Biochemist: Two sequences frame this discussion. The first is the target, a helix-turn-helix transcriptional regulator from Acidobacteriota, possibly one domain of a longer protein. The second is the starting binder, a nanobody of 124 residues, numbered sequentially along the chain.
Target: MGKLTDKEAAQIAKALGDPNRLAIYAQIARGEELYCGEICERHSISAATISHHLKVLTDLGLVTSRKEGLNVYYRSQPEKIAAYRKYLTELGGK
Starting binder: QVQLVESGGGSVQAGGSLRLSCAASGSNFSGYFMAWFRQAPGKGREGVAVIGLETLYADAVKGRFTISQDNAKNTLYLQMNSLKPEDTAMYYCAAVKPSRAGENQGSEGYWDYWGQGTQVTVSS

Folding the sequences together gives this model.
Amino acid sequence: MGKLTDKEAAQIAKALGDPNRLAIYAQIARGEELYCGEICERHSISAATISHHLKVLTDLGLVTSRKEGLNVYYRSQPEKIAAYRKYLTELGGK
Amino acid sequence: QVQLVESGGGSVQAGGSLRLSCAASGSNFSGYFMAWFRQAPGKGREGVAVIGLETLYADAVKGRFTISQDNAKNTLYLQMNSLKPEDTAMYYCAAVKPSRAGENQGSEGYWDYWGQGTQVTVSS
């Protein structure tokens, strides 16, 4: 139940395969909790495009958001990426 | 060098509607977050609605107000329905090119550019 299916692993691989989305995920994963303005500042793509990437990451459970009044904050979900690492390790027979 | 000019304010009976407009000019609006704030007599300026990475509303206006943007006209809107006397305030348009981590979007200190405001008066 905590083990990724082939389908789930493929979805994560596709999501992290986009260079801009991977960079956004990495920024969030390095921080404890990330504010939306900081994400927009680091990347040279539109806010609408960044919002789309965040929705993809959130739908897959790689990132969560919380709303506080007129703010939204993002953090990574370490359990999901850990499951993906385990999936890849098992593919290599190690 | 964003310039912001609000319009559409006025007097209305409780339960009525108004649509505020904010004409924005500058070199690149697609990179800006936009917001509406309001200031009631004797009170501080408070955030009402934000278009940033997500569209967010203050609890007091959620379900009654709608913020929207028309990039072709460089115009921000606030559709205000089911108005209450408590909504009486000077309404301000605000903009920022997002560059600061940790800043509260509901705080007036987050926003760099402001219009002059348009008065909304809701009578009972």
Where does the binder sit?

Structural biologist: On a surface made of three parts of the target: helices carrying Cys36, Cys40, Glu41, Ala47, Ile50, Ser51 and Leu54; strands carrying Ser65, Lys67, Asn71, Val72, Tyr73 and Tyr74; and loops with Tyr35, Gly69 and Leu70. The binder's Phe33, in CDR1, packs against Cys36 and Cys40. From CDR2, Leu53 lies on Cys36, Cys40, Ala47 and Ile50, Glu54 forms a salt bridge with Lys67, and Leu56 covers Lys67, Leu70, Asn71 and Val72. From CDR3, Asn104 and Gln105 hydrogen-bond around Leu70 and Asn71. No laboratory test stands behind any of this: the structures are computed, and so is every effect on binding.

Biochemist: Take Phe33 to Arg in CDR1, together with Asn104 to Thr in CDR3.

Structural biologist: The predicted effect is strongly negative, so the working design stays as it is. Phe33 packs on the target's Cys36 and Cys40, and Asn104 hydrogen-bonds to its Asn71. The model settles on no reliable placement for the variant, so its new contacts are unknown. A charged Arg probably suits the spot beside the two cysteines poorly, but the pair cannot be separated.

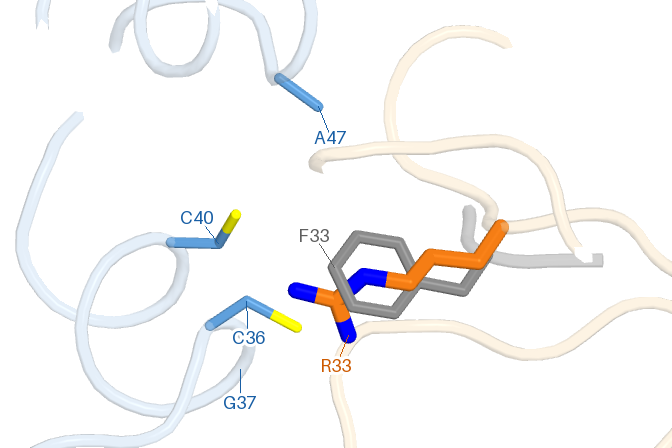
Close-up of Phe33 to Arg, with the old side chain gray, the new one orange and the target's Cys36, Gly37, Cys40 and Ala47 blue. In every panel, a dashed line is a polar contact in that particular model; only those that persist from model to model count as bonds in the text.

Biochemist: What about Pro98 to Phe with Asn104 to Tyr, both in CDR3?

Structural biologist: Predicted affinity falls, plainly, and neither substitution is kept. Pro98 packs on the target's Cys40, while Asn104 makes its hydrogen bond to Asn71. Both replacements are much bulkier, which may be hard to fit, though no dependable pose shows where they go. Either one could be responsible.

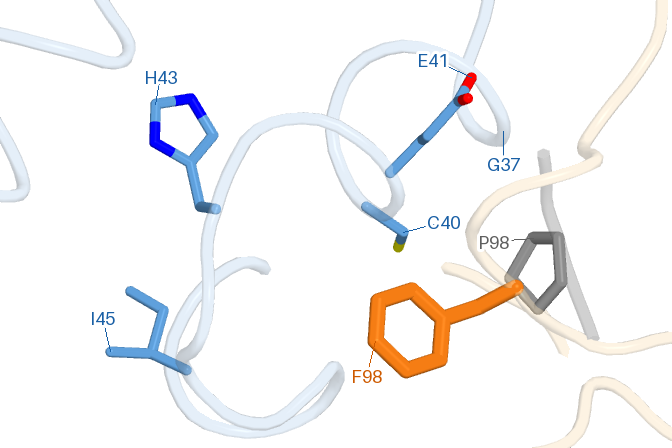
Close-up of Pro98 to Phe, the variant laid onto the earlier design's pose, with the target's Gly37, Cys40, Glu41, His43 and Ile45.

Biochemist: Next, Tyr57 to Arg in CDR2 and Gly106 to Asp in CDR3.

Structural biologist: The prediction hardly moves, and the working design is retained. Both original residues only graze the target around Gly69, Leu70 and Asn71. Arg57 still just brushes Leu70, whereas Asp106 now packs on it. Elsewhere the binder's Glu103 gains packing on the target's Tyr35, and Leu56 loses Val72. Those gains and losses may roughly cancel.

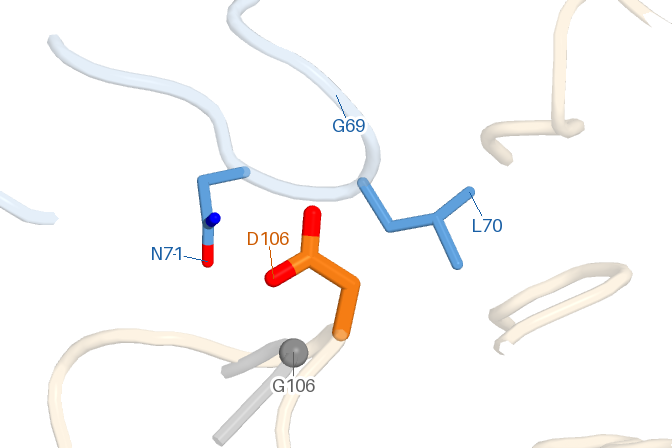
Close-up of Gly106 to Asp, with the target's Gly69, Leu70 and Asn71.

Biochemist: Then Leu56 to Met in CDR2, paired with Gly102 to Tyr in CDR3.

Structural biologist: This pair is expected to hurt, and it is dropped. Leu56 covers the target's Lys67, Leu70, Asn71 and Val72, while Gly102 lies at the edge, near Tyr35. With no trustworthy pose for the variant, the contacts cannot say which change matters. Met is also nonpolar, so lost greasiness is an unlikely explanation; the added bulk of Tyr102 is one possibility.

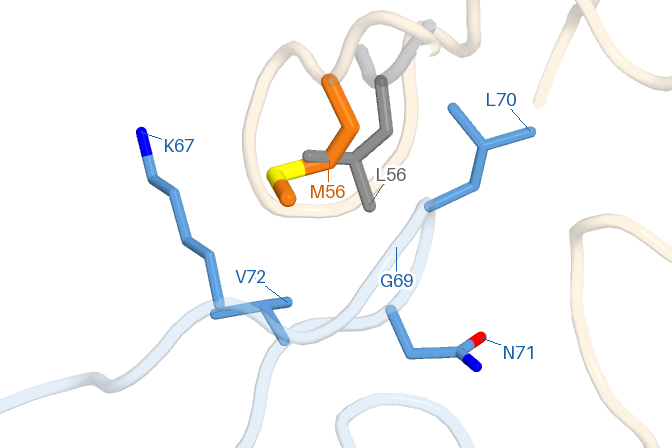
Close-up of Leu56 to Met, with the target's Lys67, Gly69, Leu70, Asn71 and Val72.

Biochemist: Two CDR2 substitutions now: Leu53 to Val and Leu56 to Phe.

Structural biologist: Predicted affinity drops sharply, and the working design stands. Leu53 packs on the target's Cys36, Cys40, Ala47 and Ile50, and its backbone hydrogen-bonds to Ser51. Leu56 covers the strand side. Val is smaller than Leu and Phe is larger, so a poorer fit at one or both positions is plausible. The variant's own contacts remain unresolved.

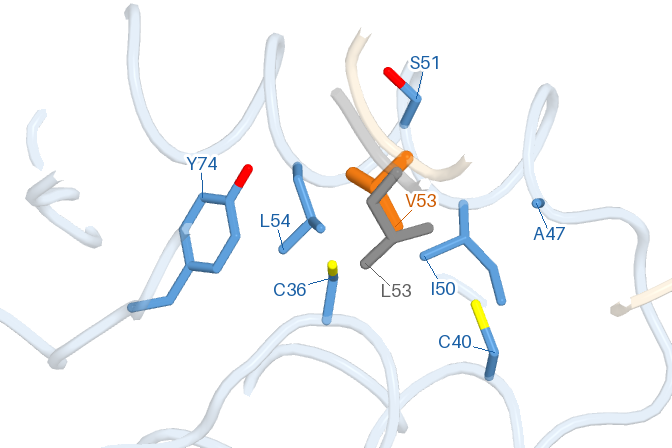
Close-up of Leu53 to Val, with the target's Cys36, Cys40, Ala47, Ile50, Ser51, Leu54 and Tyr74.

Biochemist: Consider Phe33 to Tyr with Gly106 to Ala.

Structural biologist: A large predicted loss, so neither is adopted. Tyr keeps the aromatic ring of Phe33 but adds a polar hydroxyl, which may be unwelcome against the target's Cys36 and Cys40. Gly106 merely skims Leu70 and Asn71, and Ala adds little bulk there. Still, the model gives no firm pose, and the two changes came together.

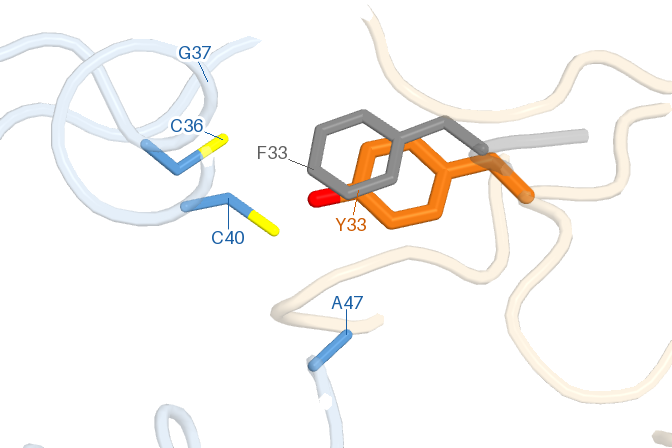
Close-up of Phe33 to Tyr, with the target's Cys36, Gly37, Cys40 and Ala47.

Biochemist: Leu53 to Ile, along with Gln105 to Tyr?

Structural biologist: The variant is expected to bind much more weakly, and the working design is unchanged. Leu53 holds the helix patch described earlier. The side chain of Gln105 hydrogen-bonds to the backbone of the target's Leu70, and its own backbone does so with Asn71. Tyr is bulkier and lacks Gln's amide, so it may forfeit the Leu70 bond. That is a guess, since the new interface is not resolved.

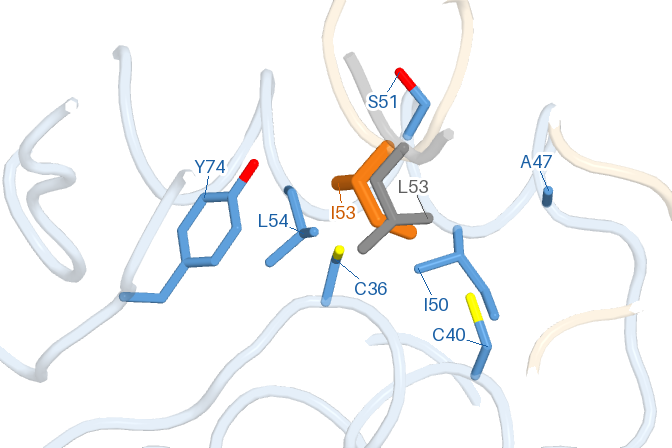
Close-up of Leu53 to Ile in the variant that also carries Gln105 to Tyr, with the target's Cys36, Cys40, Ala47, Ile50, Ser51, Leu54 and Tyr74.

Biochemist: And Leu53 to Ile alone?

Structural biologist: Essentially no predicted change, so Leu53 stays. Ile53 still packs on the target's Cys36, Cys40 and Ile50, and its backbone keeps the hydrogen bond to Ser51. It gives up Ala47 but picks up Ser51, Leu54 and Tyr74. Ile is as greasy as Leu and similar in size, which probably explains the tolerance. It also suggests that the preceding loss needed Gln105 to Tyr, alone or in combination.

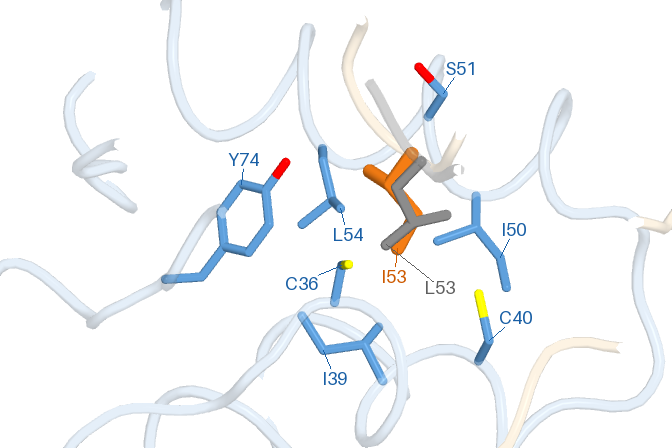
Close-up of Leu53 to Ile as a single substitution, with the target's Cys36, Ile39, Cys40, Ile50, Ser51, Leu54 and Tyr74.

Biochemist: Now Phe33 to Ile and Leu53 to Arg.

Structural biologist: The predicted effect is severely negative, and both are discarded. The two residues share the target's Cys36 and Cys40, and Leu53 reaches on to Ala47 and Ile50. Placing a charged Arg among these mostly nonpolar neighbors is probably costly. Ile33 stays greasy but loses the aromatic ring, and its share of the damage cannot be isolated.

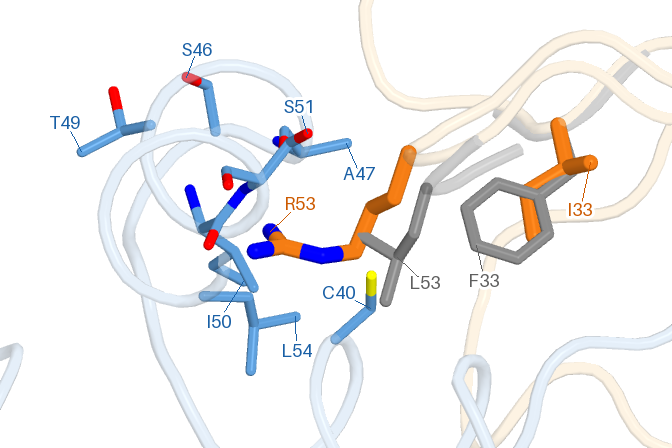
Close-up of Phe33 to Ile and Leu53 to Arg, the variant laid onto the earlier design's pose, with the target's Cys40, Ser46, Ala47, Thr49, Ile50, Ser51 and Leu54.

Biochemist: Val96 to Ile and Lys97 to Arg, at the start of CDR3?

Structural biologist: Predicted affinity rises, and both substitutions carry forward into a new working design. Neither position steadily touches the target, before or after. The change shows up at the binder's Glu103, which now packs on the target's Tyr35 and Tyr73 and hydrogen-bonds to Tyr73, while Glu54 loses packing on Val72. Both swaps conserve character, and the contacts do not reveal how they would cause this.

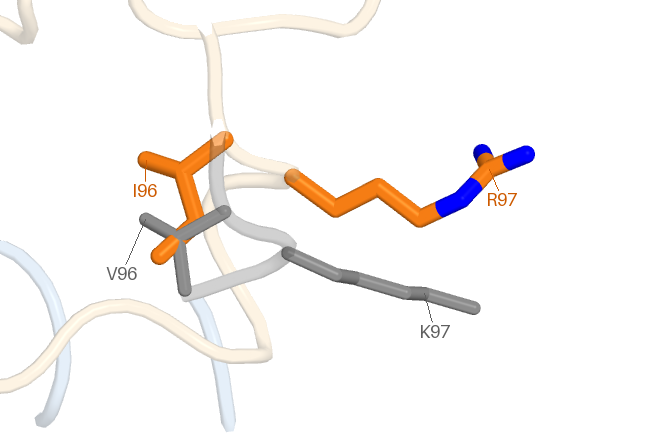
Close-up of Val96 to Ile and Lys97 to Arg, with no target residue close enough to be drawn.

Biochemist: On that design, Leu53 to Tyr with Tyr57 to Phe.

Structural biologist: This is expected to hurt badly, and the working design holds. Leu53 packs on the target's Cys36, Cys40, Ala47, Ile50 and Ser51, whereas Tyr57 only grazes Gly69 and Leu70. Tyr53 is larger and more polar than Leu, so it may not fit the helix patch. No reliable pose confirms that, and Phe57 came along with it.

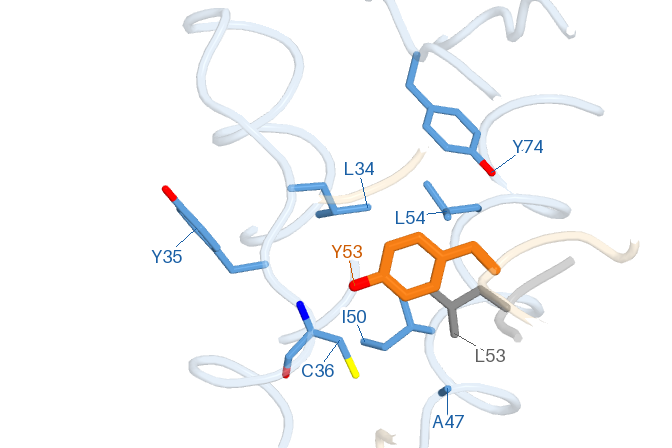
Close-up of Leu53 to Tyr, with the target's Leu34, Tyr35, Cys36, Ala47, Ile50, Leu54 and Tyr74.

Biochemist: Ala58 to Arg, at the end of CDR2, and Ser99 to Tyr in CDR3.

Structural biologist: Predicted affinity falls steeply, and neither is kept. Both original residues are small and lie at the margin, Ala58 near the target's Leu70 and Ser99 near Glu41. Both replacements are far larger, so crowding is a reasonable suspicion. The variant's contacts are undefined, and the blame cannot be divided.

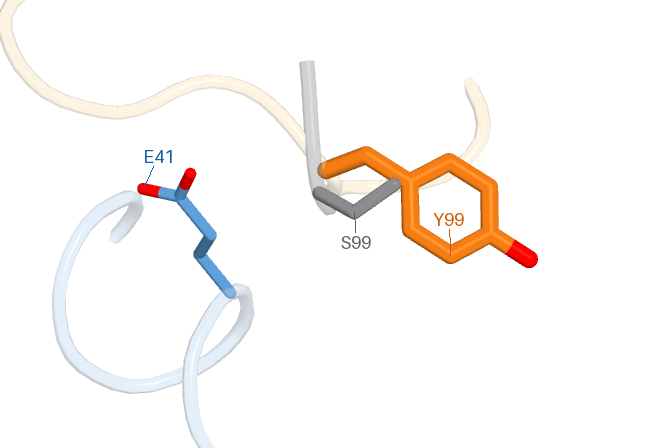
Close-up of Ser99 to Tyr, with the target's Glu41.

Biochemist: Asn104 to Ile with Gly106 to Ser, both in CDR3.

Structural biologist: Another large predicted loss; the working design remains. Asn104 hydrogen-bonds to the target's Asn71, and Ile has no polar side-chain group to replace that bond. Gly106 has only slight contact with Leu70 and Asn71. The missing bond may contribute, but the pair is not separated and the pose is uncertain.

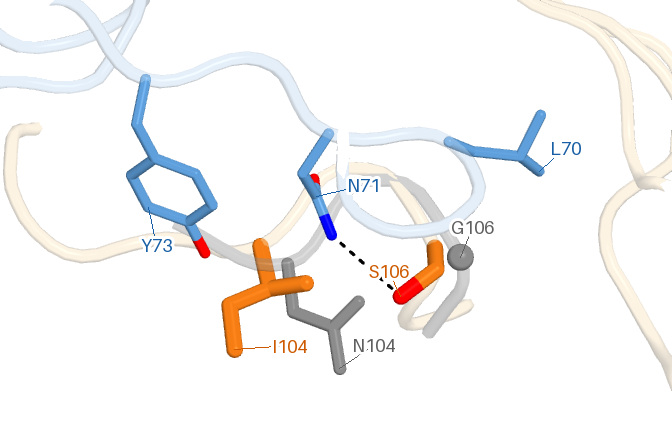
Close-up of Asn104 to Ile and Gly106 to Ser, with the target's Leu70, Asn71 and Tyr73.

Biochemist: Thr55 to Ile in CDR2 and Tyr110 to Asp in CDR3?

Structural biologist: The predicted effect is strongly positive, and both join the working design. Neither residue steadily contacts the target, before or after. Nearby, Ser99 gains packing on the target's Glu41, while Asn104 loses its hydrogen bond to Asn71. Such a modest exchange does not account for so large a gain, and which substitution drives it is unknown.

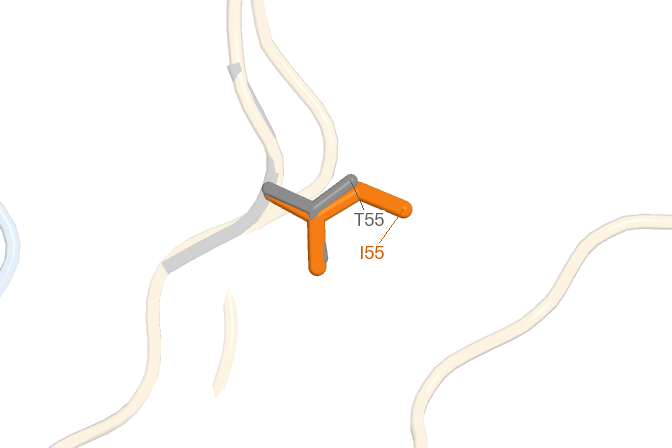
Close-up of Thr55 to Ile, with no target residue close enough to be drawn.

Biochemist: Phe33 to Lys, plus Gly106 to Asn.

Structural biologist: Much weaker binding is predicted, and the working design is untouched. Phe33 now packs on the target's Cys36 alone, and Gly106 still skims Leu70 and Asn71. A charged Lys is probably a poor substitute for a greasy ring here. The variant has no dependable pose, though, and Asn106 may share the blame.

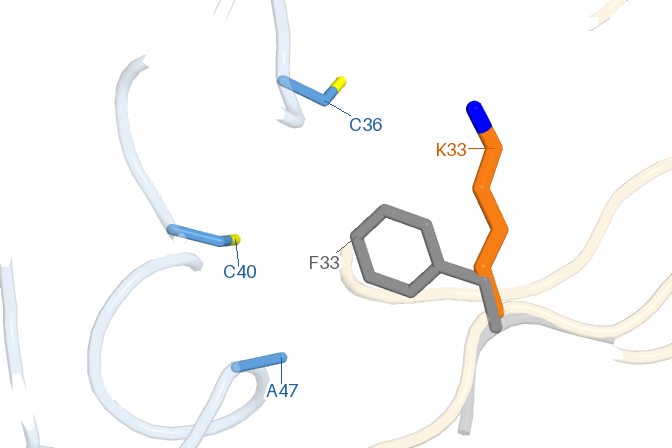
Close-up of Phe33 to Lys, the variant laid onto the earlier design's pose, with the target's Cys36, Cys40 and Ala47.

Biochemist: A single change in CDR1, Phe29 to Ile.

Structural biologist: Predicted affinity stays level, so Phe29 is retained. This residue has no steady contact with the target, and neither does Ile29. One nonpolar side chain replaces another away from the interface, which fits the flat result.

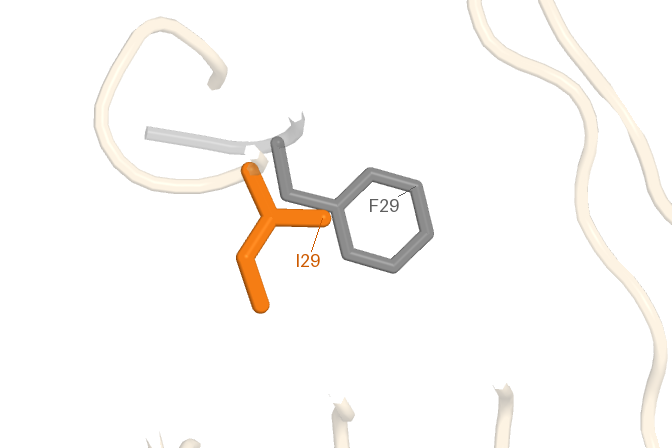
Close-up of Phe29 to Ile, with no target residue close enough to be drawn.

Biochemist: Gly52 to Ser in CDR2, also alone.

Structural biologist: It is expected to help, and Ser52 enters the working design. Gly52 has no steady target contact; Ser52 lightly touches the target's Cys36 and Val72. Around it, Leu53 adds packing on Leu54 and Tyr74, and Glu54 gains a hydrogen bond to Ser65, while Leu56 gives up Asn71. The benefit may come mainly through these neighbors.

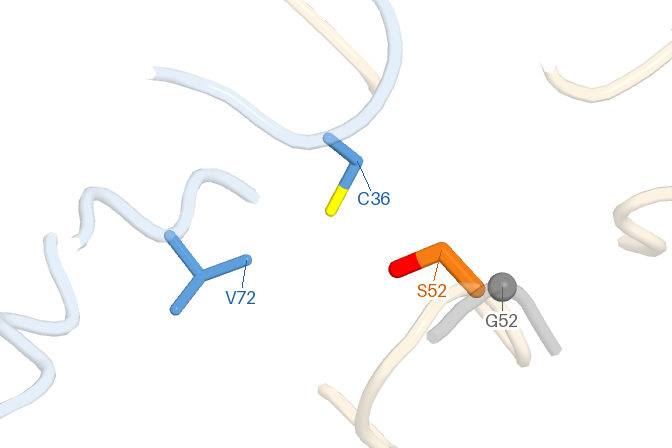
Close-up of Gly52 to Ser, with the target's Cys36 and Val72.

Biochemist: Gln105 to Glu, by itself.

Structural biologist: A large negative effect is predicted, and Gln105 stays. The side-chain hydrogen bond to the backbone of the target's Leu70 disappears, although the backbone bond to Asn71 survives. Leu53 also loses Leu54, and Glu54 trades Tyr74 for Val72, while Leu56 regains Asn71. Glu is close to Gln in size but negatively charged, so the charge is the likely problem.

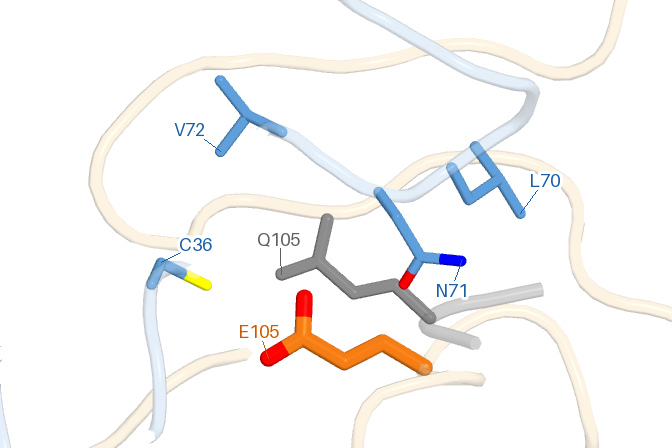
Close-up of Gln105 to Glu, with the target's Cys36, Leu70, Asn71 and Val72.

Biochemist: Which design stands at the end?

Structural biologist: The one with Gly52 to Ser, Thr55 to Ile, Val96 to Ile, Lys97 to Arg and Tyr110 to Asp. It is predicted to bind far better than the starting binder, through an interface the model places with confidence.
Final binder: QVQLVESGGGSVQAGGSLRLSCAASGSNFSGYFMAWFRQAPGKGREGVAVISLEILYADAVKGRFTISQDNAKNTLYLQMNSLKPEDTAMYYCAAIRPSRAGENQGSEGDWDYWGQGTQVTVSS

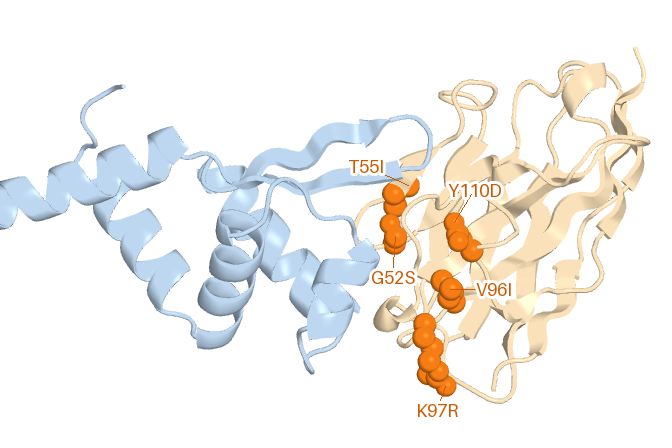
The whole final complex, with the target pale blue, the binder pale orange and the side chains that differ from the start shown as orange spheres.

Biochemist: So what does this target want from a binder?

Structural biologist: The predictions favor a greasy side chain of Leu size at position 53, set against the target's Cys36, Cys40, Ala47 and Ile50. Ile does equally well there, while Val, Arg and Tyr appear only in losing pairs. At 33 they favor keeping Phe: Arg, Lys, Tyr and Ile all accompany large losses, though never alone. Leu56 covers Lys67, Leu70 and Val72, and Met or Phe there comes only with losses, again in pairs.

Position 105 wants a neutral Gln that can hydrogen-bond to the backbone of Leu70. The Glu result is the clearest warning, because it stands alone. The acid at 54 pairs with the target's Lys67, and the one at 103 reaches Tyr35 and Tyr73; neither was varied, so their value is inferred from contacts. Asn104 is less certain: its replacements appear only in losing pairs, yet the best design does without its bond to Asn71.

The things to avoid are charge against the cysteine patch and, more tentatively, bulk at the tight edges near 58, 98 and 99. Residues that never touch the target deserve attention too. Changes at 55 and 110, and at 96 and 97, bring predicted gains that the contacts do not explain, and Ser52 helps with only a light touch of its own.